The starting design is a 116-residue nanobody aimed at a zinc-finger domain-containing protein of the IS204/IS1001/IS1096/IS1165 transposase group, from Geobacteraceae. No binding has been measured here: every structure and outcome is a computer prediction.

Target sequence: MGGYTFYSAILGLSSEWRISDVTVDEQTGITELHIKSQGAKIRCCPTCGADVASAGARRARWLHDNHLNIRFLISAVIPVMTCEHCGKVKFPVPWEQSGTELQELEKA

Starting nanobody: QVQLQESGGGLVQAGGSLRLSCVASGRIPSNDVTVWFRQAPGKERKFVAAIRRGGTLYAESVKGRFTISRDNAKNTVHLQMNSLKPEDTAVYYCHSGEIGGPEEYWGKGTQVTVSS

Numbering runs sequentially along each chain, not by an antibody scheme. Residues belong to the nanobody unless marked as the target's.

The nanobody sits across two patches. At the target's N-terminal helix, Val33 and Val35 of CDR1, framework residues Phe37, Phe47 and Trp106, and CDR3 gather around target Thr5, Phe6, Tyr7 and Ala9. Alongside, CDR2 meets the target loop carrying Leu68 and Ile70. Each mutant is built on, and compared with, the best design so far: the incumbent.

## Mutant 1

Pro29, in CDR1, makes no steady contact with the target. Does Pro29 to Asp bring about stronger binding?

Prediction: No, binding about matches the incumbent's.

Asp29 makes no steady contact either, which probably explains the indifference, although Leu57 now reaches target Ile10. The starting design stays.

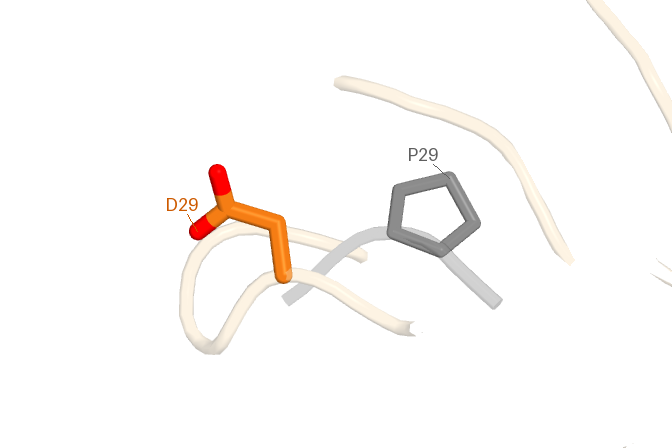
Pro29 to Asp, with no target residue near enough to draw; close-ups show old side chains in gray, new ones in orange and target residues in blue. Throughout, dashed lines are the polar contacts of just the one model drawn; a bond that most other predictions lack is treated as absent in the text.

## Mutant 2

Arg52, in CDR2, lies against target Leu68 and Ile70 and hydrogen-bonds to the backbone of target Leu68 and Asn69. Glu98, in CDR3, has no steady partner. Would Arg52 to Leu with Glu98 to Asp count as affinity maturation?

Prediction: No, it erodes affinity.

The mutant has no reliable placement on the target. Leucine may be too short to cover the loop, but the two mutations cannot be judged separately.

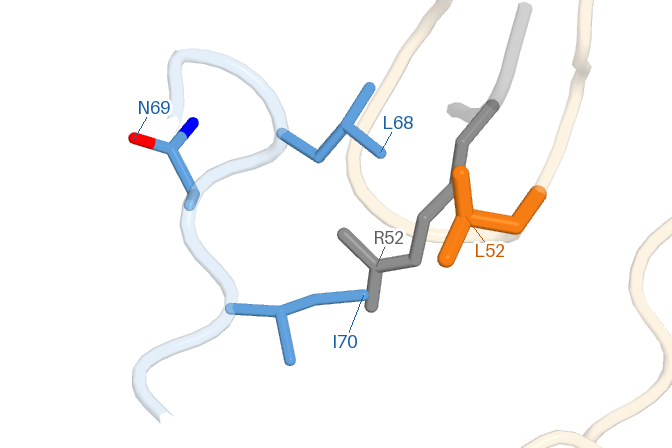
Arg52 to Leu beside target Leu68, Asn69 and Ile70.

## Mutant 3

Val33 and Ile99 both touch target Phe6, and Ile99 also meets target Ile70. Glu104 rests on target Gly3 and hydrogen-bonds to target Tyr4 and Thr5. Do Val33 to Thr, Ile99 to Gly and Glu104 to Asp strengthen or weaken the complex?

Prediction: They weaken it.

No dependable pose emerges. Stripping hydrophobic surface from around target Phe6 while shortening a hydrogen-bonding side chain could well be costly.

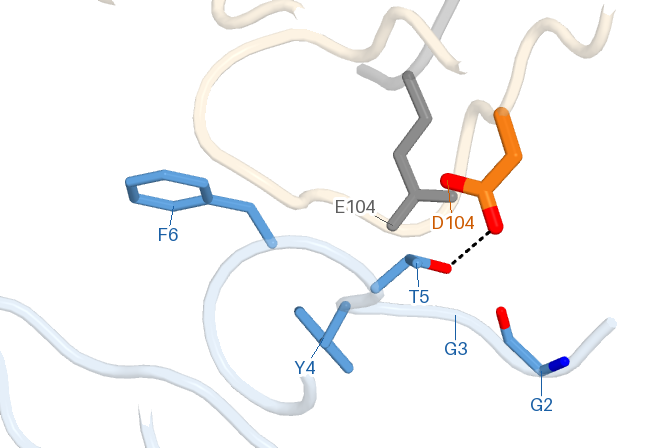
Glu104 to Asp beside target Gly2 through Phe6.

## Mutant 4

Thr56, in CDR2, only grazes target His67 and Leu68, while Glu104 bonds to the start of the target helix. If you tried Thr56 to Ser and Glu104 to Gln, what would you anticipate for binding?

Prediction: A decline.

The binding mode becomes uncertain. Negative charge generally suits a helix's N-terminal end, so neutralizing Glu104 is a plausible cause, though Ser56 may contribute.

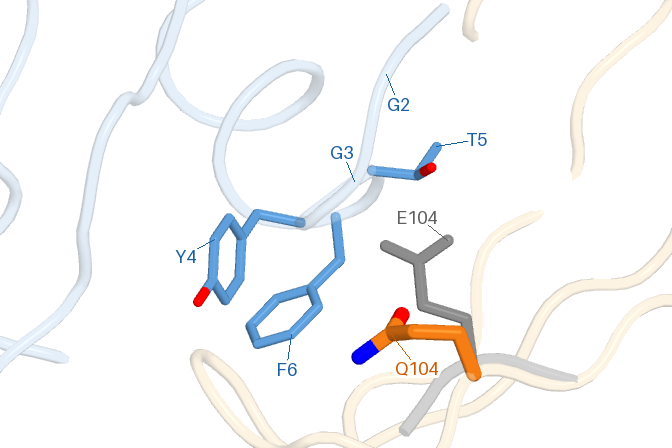
An overlay of Glu104 to Gln near target Gly2 through Phe6.

## Mutant 5

Val33 contacts target Phe6, Arg52 holds the target loop, and Arg53 has no lasting contact. What's the likely effect of Val33 to Ile, Arg52 to Ile and Arg53 to Asn?

Prediction: Likely a loss in binding.

The mutant cannot be placed with confidence. As in mutant 2, position 52 receives a shorter aliphatic side chain, a suggestive parallel but no proof.

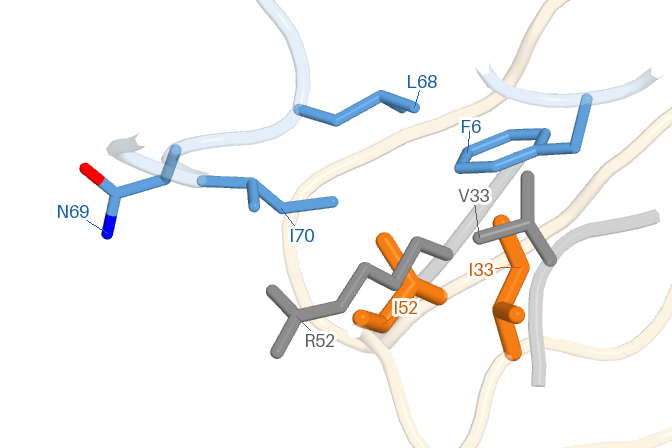
Arg52 to Ile and Val33 to Ile with target Phe6, Leu68, Asn69 and Ile70.

## Mutant 6

In CDR2, Arg52 bonds to the target loop's backbone, Gly55 brushes target His67 and Leu68, and Leu57 leans on target Leu68. Do Arg52 to Tyr, Gly55 to Ala and Leu57 to Asp bring about stronger binding?

Prediction: Yes, stronger binding results.

Tyr52 gives up the backbone bonds but still covers target Leu68 and Ile70. Ala55 adds a methyl against target Leu68, and Asp57 touches that leucine while hydrogen-bonding to target His67. The trio seems to match the loop's mix of greasy and polar groups. All three carry forward in the new incumbent.

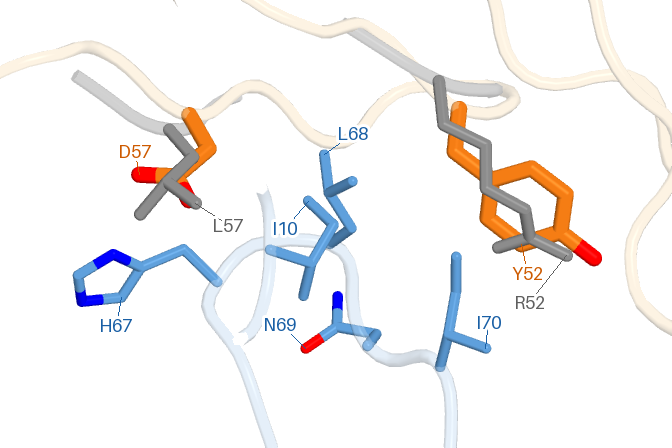
Arg52 to Tyr and Leu57 to Asp with target Ile10 and His67 through Ile70.

## Mutant 7

Asp57 bonds to target His67, and Ile99 now rests on target Ile70. Would Asp57 to Glu with Ile99 to Leu be an affinity-maturing change?

Prediction: Yes, it matures affinity.

The longer Glu57 bonds to both side chain and backbone of target His67. Leu99 reaches target Tyr7 as well as Ile70, while His95 loses touch with target Phe6. Better reach at either position could explain the gain, and both mutations are kept.

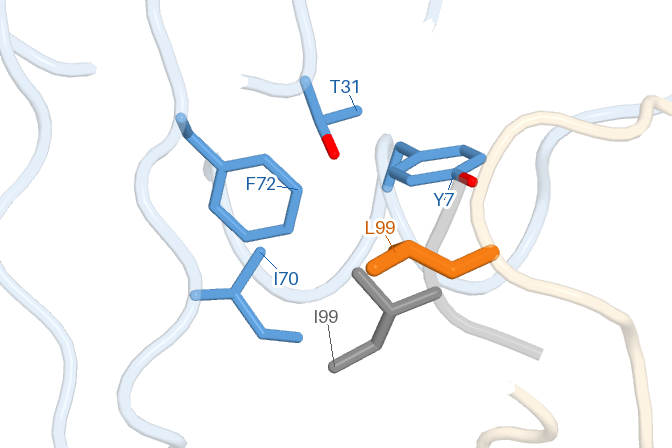
Ile99 to Leu among target Tyr7, Thr31, Ile70 and Phe72.

## Mutant 8

Val33 sits against target Phe6, Ala50 against target Leu68, and Pro102 against target Tyr4. Do Val33 to Lys, Ala50 to Leu and Pro102 to Tyr strengthen or weaken the complex?

Prediction: They weaken it greatly.

No trustworthy pose remains. All three add bulk, and lysine brings charge to a hydrophobic contact, so crowding or charge burial may be responsible.

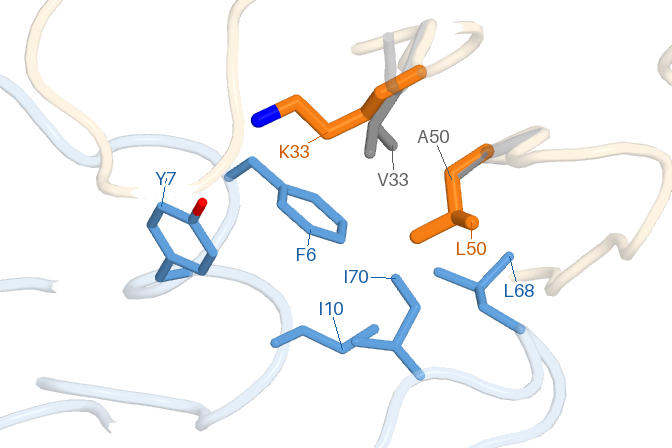
An overlay of Ala50 to Leu and Val33 to Lys near target Phe6, Tyr7, Ile10, Leu68 and Ile70.

## Mutant 9

Tyr52 covers target Leu68 and Ile70, and Glu57 bonds to target His67. What would you anticipate from Tyr52 to Arg with Glu57 to Ile?

Prediction: A steep decline in binding.

Arg52 recovers its backbone bonds and touches target Ile70, but no longer lies on target Leu68. Ile57 touches target His67 and Leu68 without hydrogen bonding, and Leu99 leaves target Tyr7. Arginine's bonds apparently cannot repay these losses.

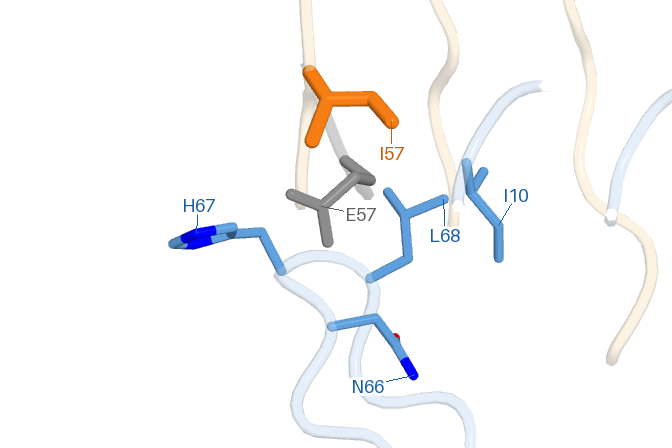
Glu57 to Ile beside target Ile10, Asn66, His67 and Leu68.

## Mutant 10

Tyr52 lies on the target loop. In CDR3, Gly100 bonds through its backbone to target Tyr7, and Gly101 skims target Tyr4 and Tyr7. What's the likely effect of Tyr52 to Lys, Gly100 to Glu and Gly101 to Arg?

Prediction: Likely a loss in binding.

Lys52 keeps only target Ile70. Glu100 trades the hydrogen bond for contact with target Val24, Arg101 hardly reaches target Tyr4, and Val33 leaves target Phe6. The loss is probably spread across both patches.

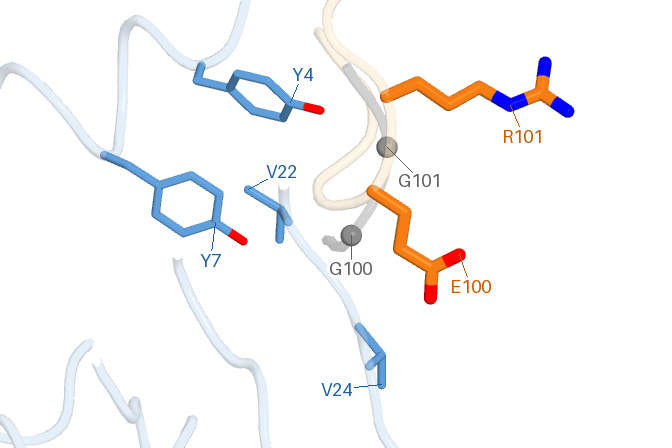
Gly100 to Glu and Gly101 to Arg with target Tyr4, Tyr7, Val22 and Val24.

## Mutant 11

Gly97, in CDR3, has no side chain and no steady target contact. Does Gly97 to Phe bring about stronger binding?

Prediction: Yes, binding is stronger.

Phe97 nestles against target Gly3, Phe6 and Tyr7. Phe37 and Phe47 now meet target Phe6, and Gly101 forms a backbone bond with target Gly2. In exchange, Phe37 leaves target Ala9, and Glu104 loses its packing against target Gly3 and its bond to target Tyr4.

This lone mutation earns the credit, probably by filling space and completing an aromatic cluster. It joins the incumbent.

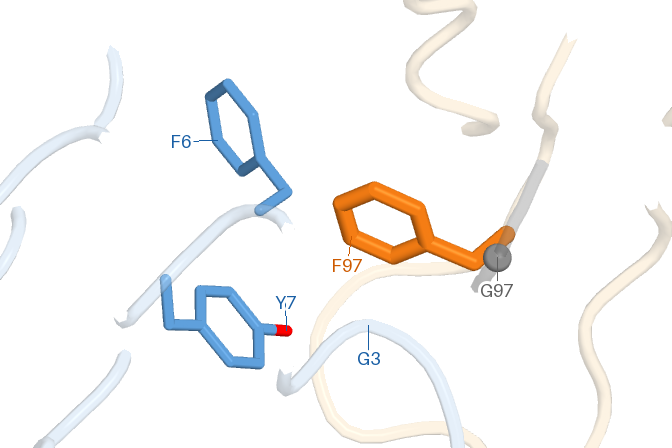
Gly97 to Phe with target Gly3, Phe6 and Tyr7.

## Mutant 12

Tyr52 contacts target Leu68 and Ile70, while Glu57 bonds to target His67. Would Tyr52 to Phe with Glu57 to Leu mature affinity?

Prediction: No, affinity erodes.

Phe52 keeps tyrosine's contacts, and Phe97 picks up target Gly2. Leu57 still touches target His67 and Leu68, but its side chain cannot hydrogen-bond, making it the likelier culprit.

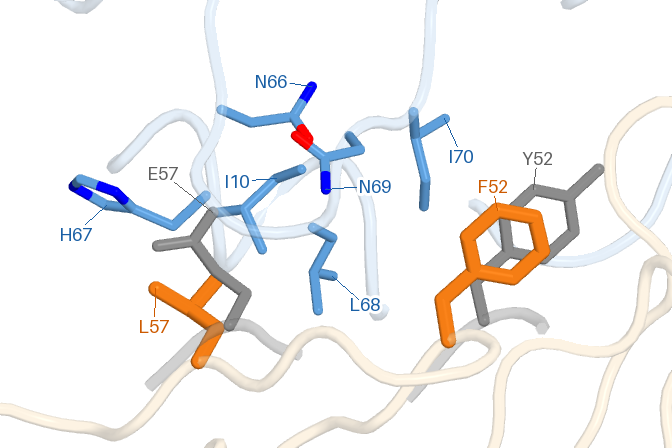
Glu57 to Leu and Tyr52 to Phe with target Ile10 and Asn66 through Ile70.

## Mutant 13

Ala55 touches target Leu68. Gly100 and Gly101 bond through their backbones to target Tyr7 and Gly2, respectively. Do Ala55 to Asp, Gly100 to Ala and Gly101 to Pro strengthen or weaken the complex?

Prediction: They weaken it sharply.

Asp55 keeps its contact and adds a bond to target Asn69, but Ala100 and Pro101 disengage. Phe37, Phe47 and Ala50 all lose target Phe6, despite new contacts nearby for Phe37 and Glu104. The CDR3 turn may need glycine's backbone freedom.

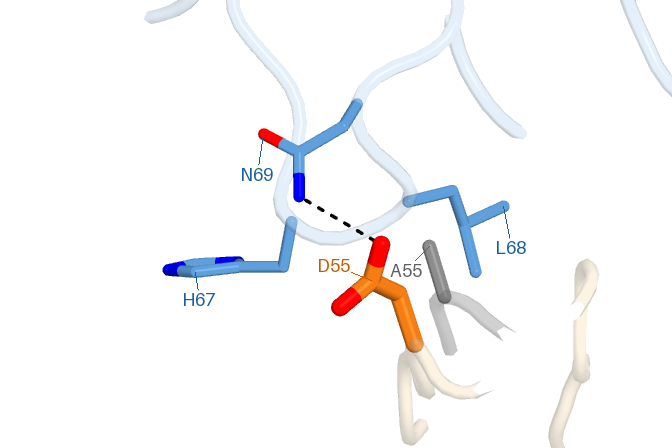
Ala55 to Asp beside target His67, Leu68 and Asn69.

## Mutant 14

Tyr52 spans target Leu68 and Ile70, and His95, in CDR3, just brushes target Gly3. If you tried Tyr52 to Phe and His95 to Arg, what would you anticipate?

Prediction: Essentially no change in binding.

The pose shifts. Phe52 touches only target Ile70, and Arg95 finds no steady partner. Glu57 loses its bond to the target backbone, Phe97 leaves target Gly3, and Leu99 leaves target Phe72. New contacts, Glu57 with target Ile10 and Glu103 with target Gly3 and Tyr4, may compensate. The tyrosine hydroxyl looks dispensable here, but the incumbent stays.

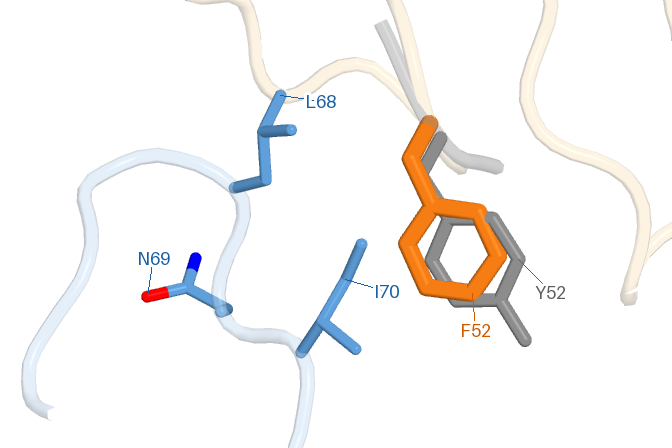
Tyr52 to Phe beside target Leu68, Asn69 and Ile70.

## Mutant 15

Val35 contacts target Phe6, and Tyr52 the target loop. Glu104 now touches target Gly2 and bonds to the backbone of target Gly3. What's the likely effect of Val35 to Thr, Tyr52 to Phe and Glu104 to Pro?

Prediction: Likely a large loss in binding.

No convincing pose is found. Since mutant 14 tolerates Phe52, suspicion falls on the polar Thr35 or the loss of Glu104.

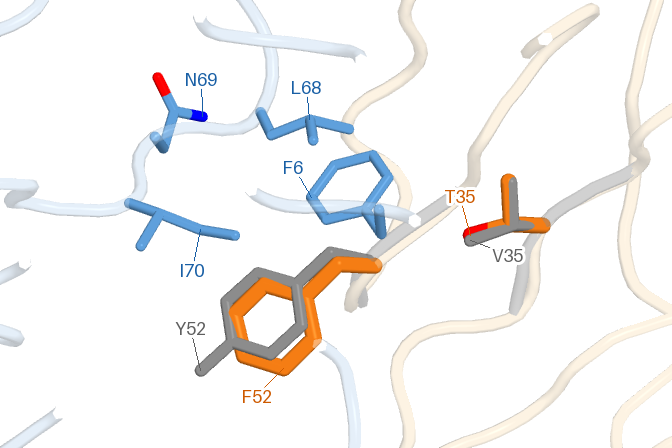
An overlay of Tyr52 to Phe and Val35 to Thr near target Phe6, Leu68, Asn69 and Ile70.

## Mutant 16

Gly100 and Pro102 make backbone bonds to target Tyr7 and Gly2, respectively, and Glu103 grazes target Gly2. Do Gly100 to Gln, Pro102 to Gln and Glu103 to Phe bring about stronger binding?

Prediction: No, binding weakens.

The nanobody adopts a different pose. Gln102 bonds to the backbone of target His67, while Gln100 and Phe103 merely skim the same loop. CDR3 seems to have surrendered its hold on the target's N-terminus for a poorer one.

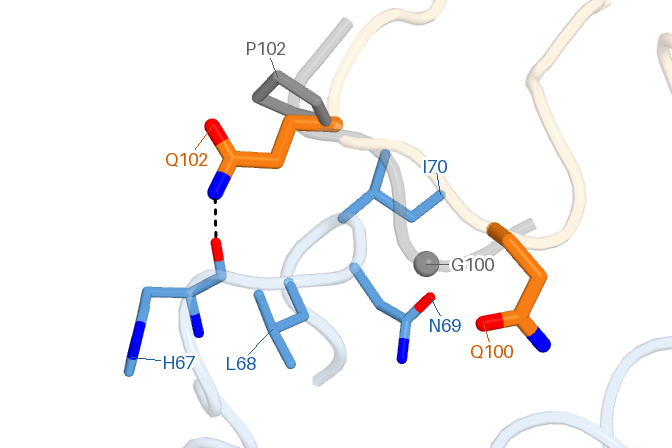
An overlay of Pro102 to Gln and Gly100 to Gln with target His67 through Ile70.

## Mutant 17

Tyr52 covers target Leu68 and Ile70, Phe97 meets target Gly3, Phe6 and Tyr7, and Leu99 touches target Ile70 and Phe72. Would Tyr52 to Lys, Phe97 to Leu and Leu99 to Tyr mature affinity?

Prediction: No, they erode it severely.

The mutant has no well-defined pose. Removing two aromatic rings while enlarging residue 99 plausibly disturbs both patches.

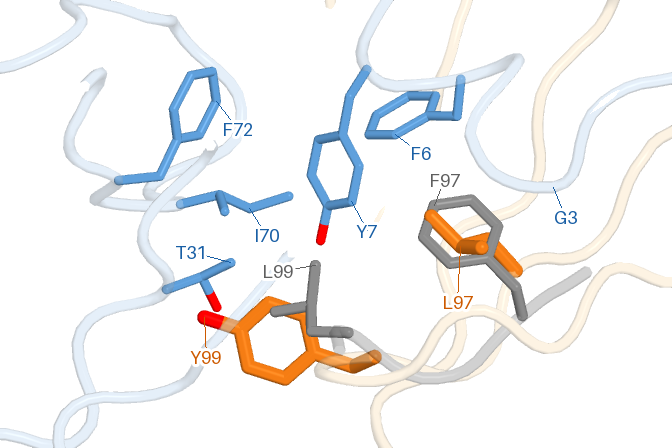
Phe97 to Leu and Leu99 to Tyr with target Gly3, Phe6, Tyr7, Thr31, Ile70 and Phe72.

## What this target wants

The best design is mutant 11, with a confidently modelled interface and far better predicted binding than the start. It carries Arg52 to Tyr, Gly55 to Ala, Leu57 to Glu, Gly97 to Phe and Ile99 to Leu.

Final nanobody: QVQLQESGGGLVQAGGSLRLSCVASGRIPSNDVTVWFRQAPGKERKFVAAIYRGATEYAESVKGRFTISRDNAKNTVHLQMNSLKPEDTAVYYCHSFELGGPEEYWGKGTQVTVSS

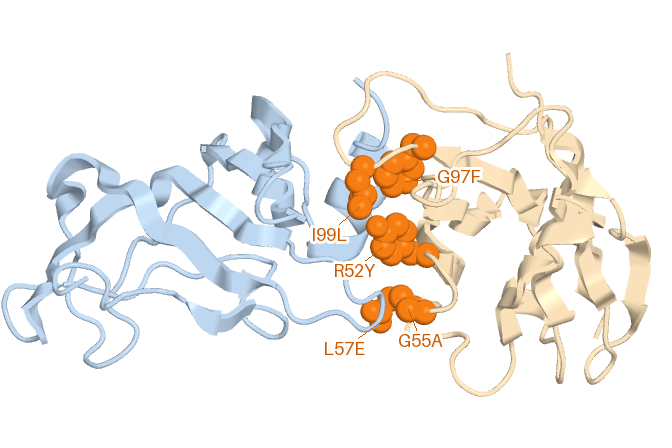
The final complex, with the target pale blue, the nanobody pale orange and side chains that differ from the start as orange spheres.

At the helix, the predictions favor a hydrophobic enclosure for target Phe6: small side chains at 33, 35 and 50, and aromatic rings at 37, 47 and 97. Phe97 has the clearest support, since it is tested alone.

At the loop, they favor an aromatic at 52 over target Leu68 and Ile70, alanine at 55, and an acid at 57 to bond with target His67. Leu99 extends the hydrophobic contact to target Phe72. In CDR3, they favor keeping Gly100, Gly101 and Pro102 for their backbone bonds, and Glu104 beside the target's N-terminus.

The changes to avoid are polar or bulky replacements for the small residues around target Phe6, aliphatic or basic residues at 52, hydrophobic ones at 57, and substitutions at 100 to 102 or at 104. These warnings come from combined mutations, so each is an inference about predicted binding.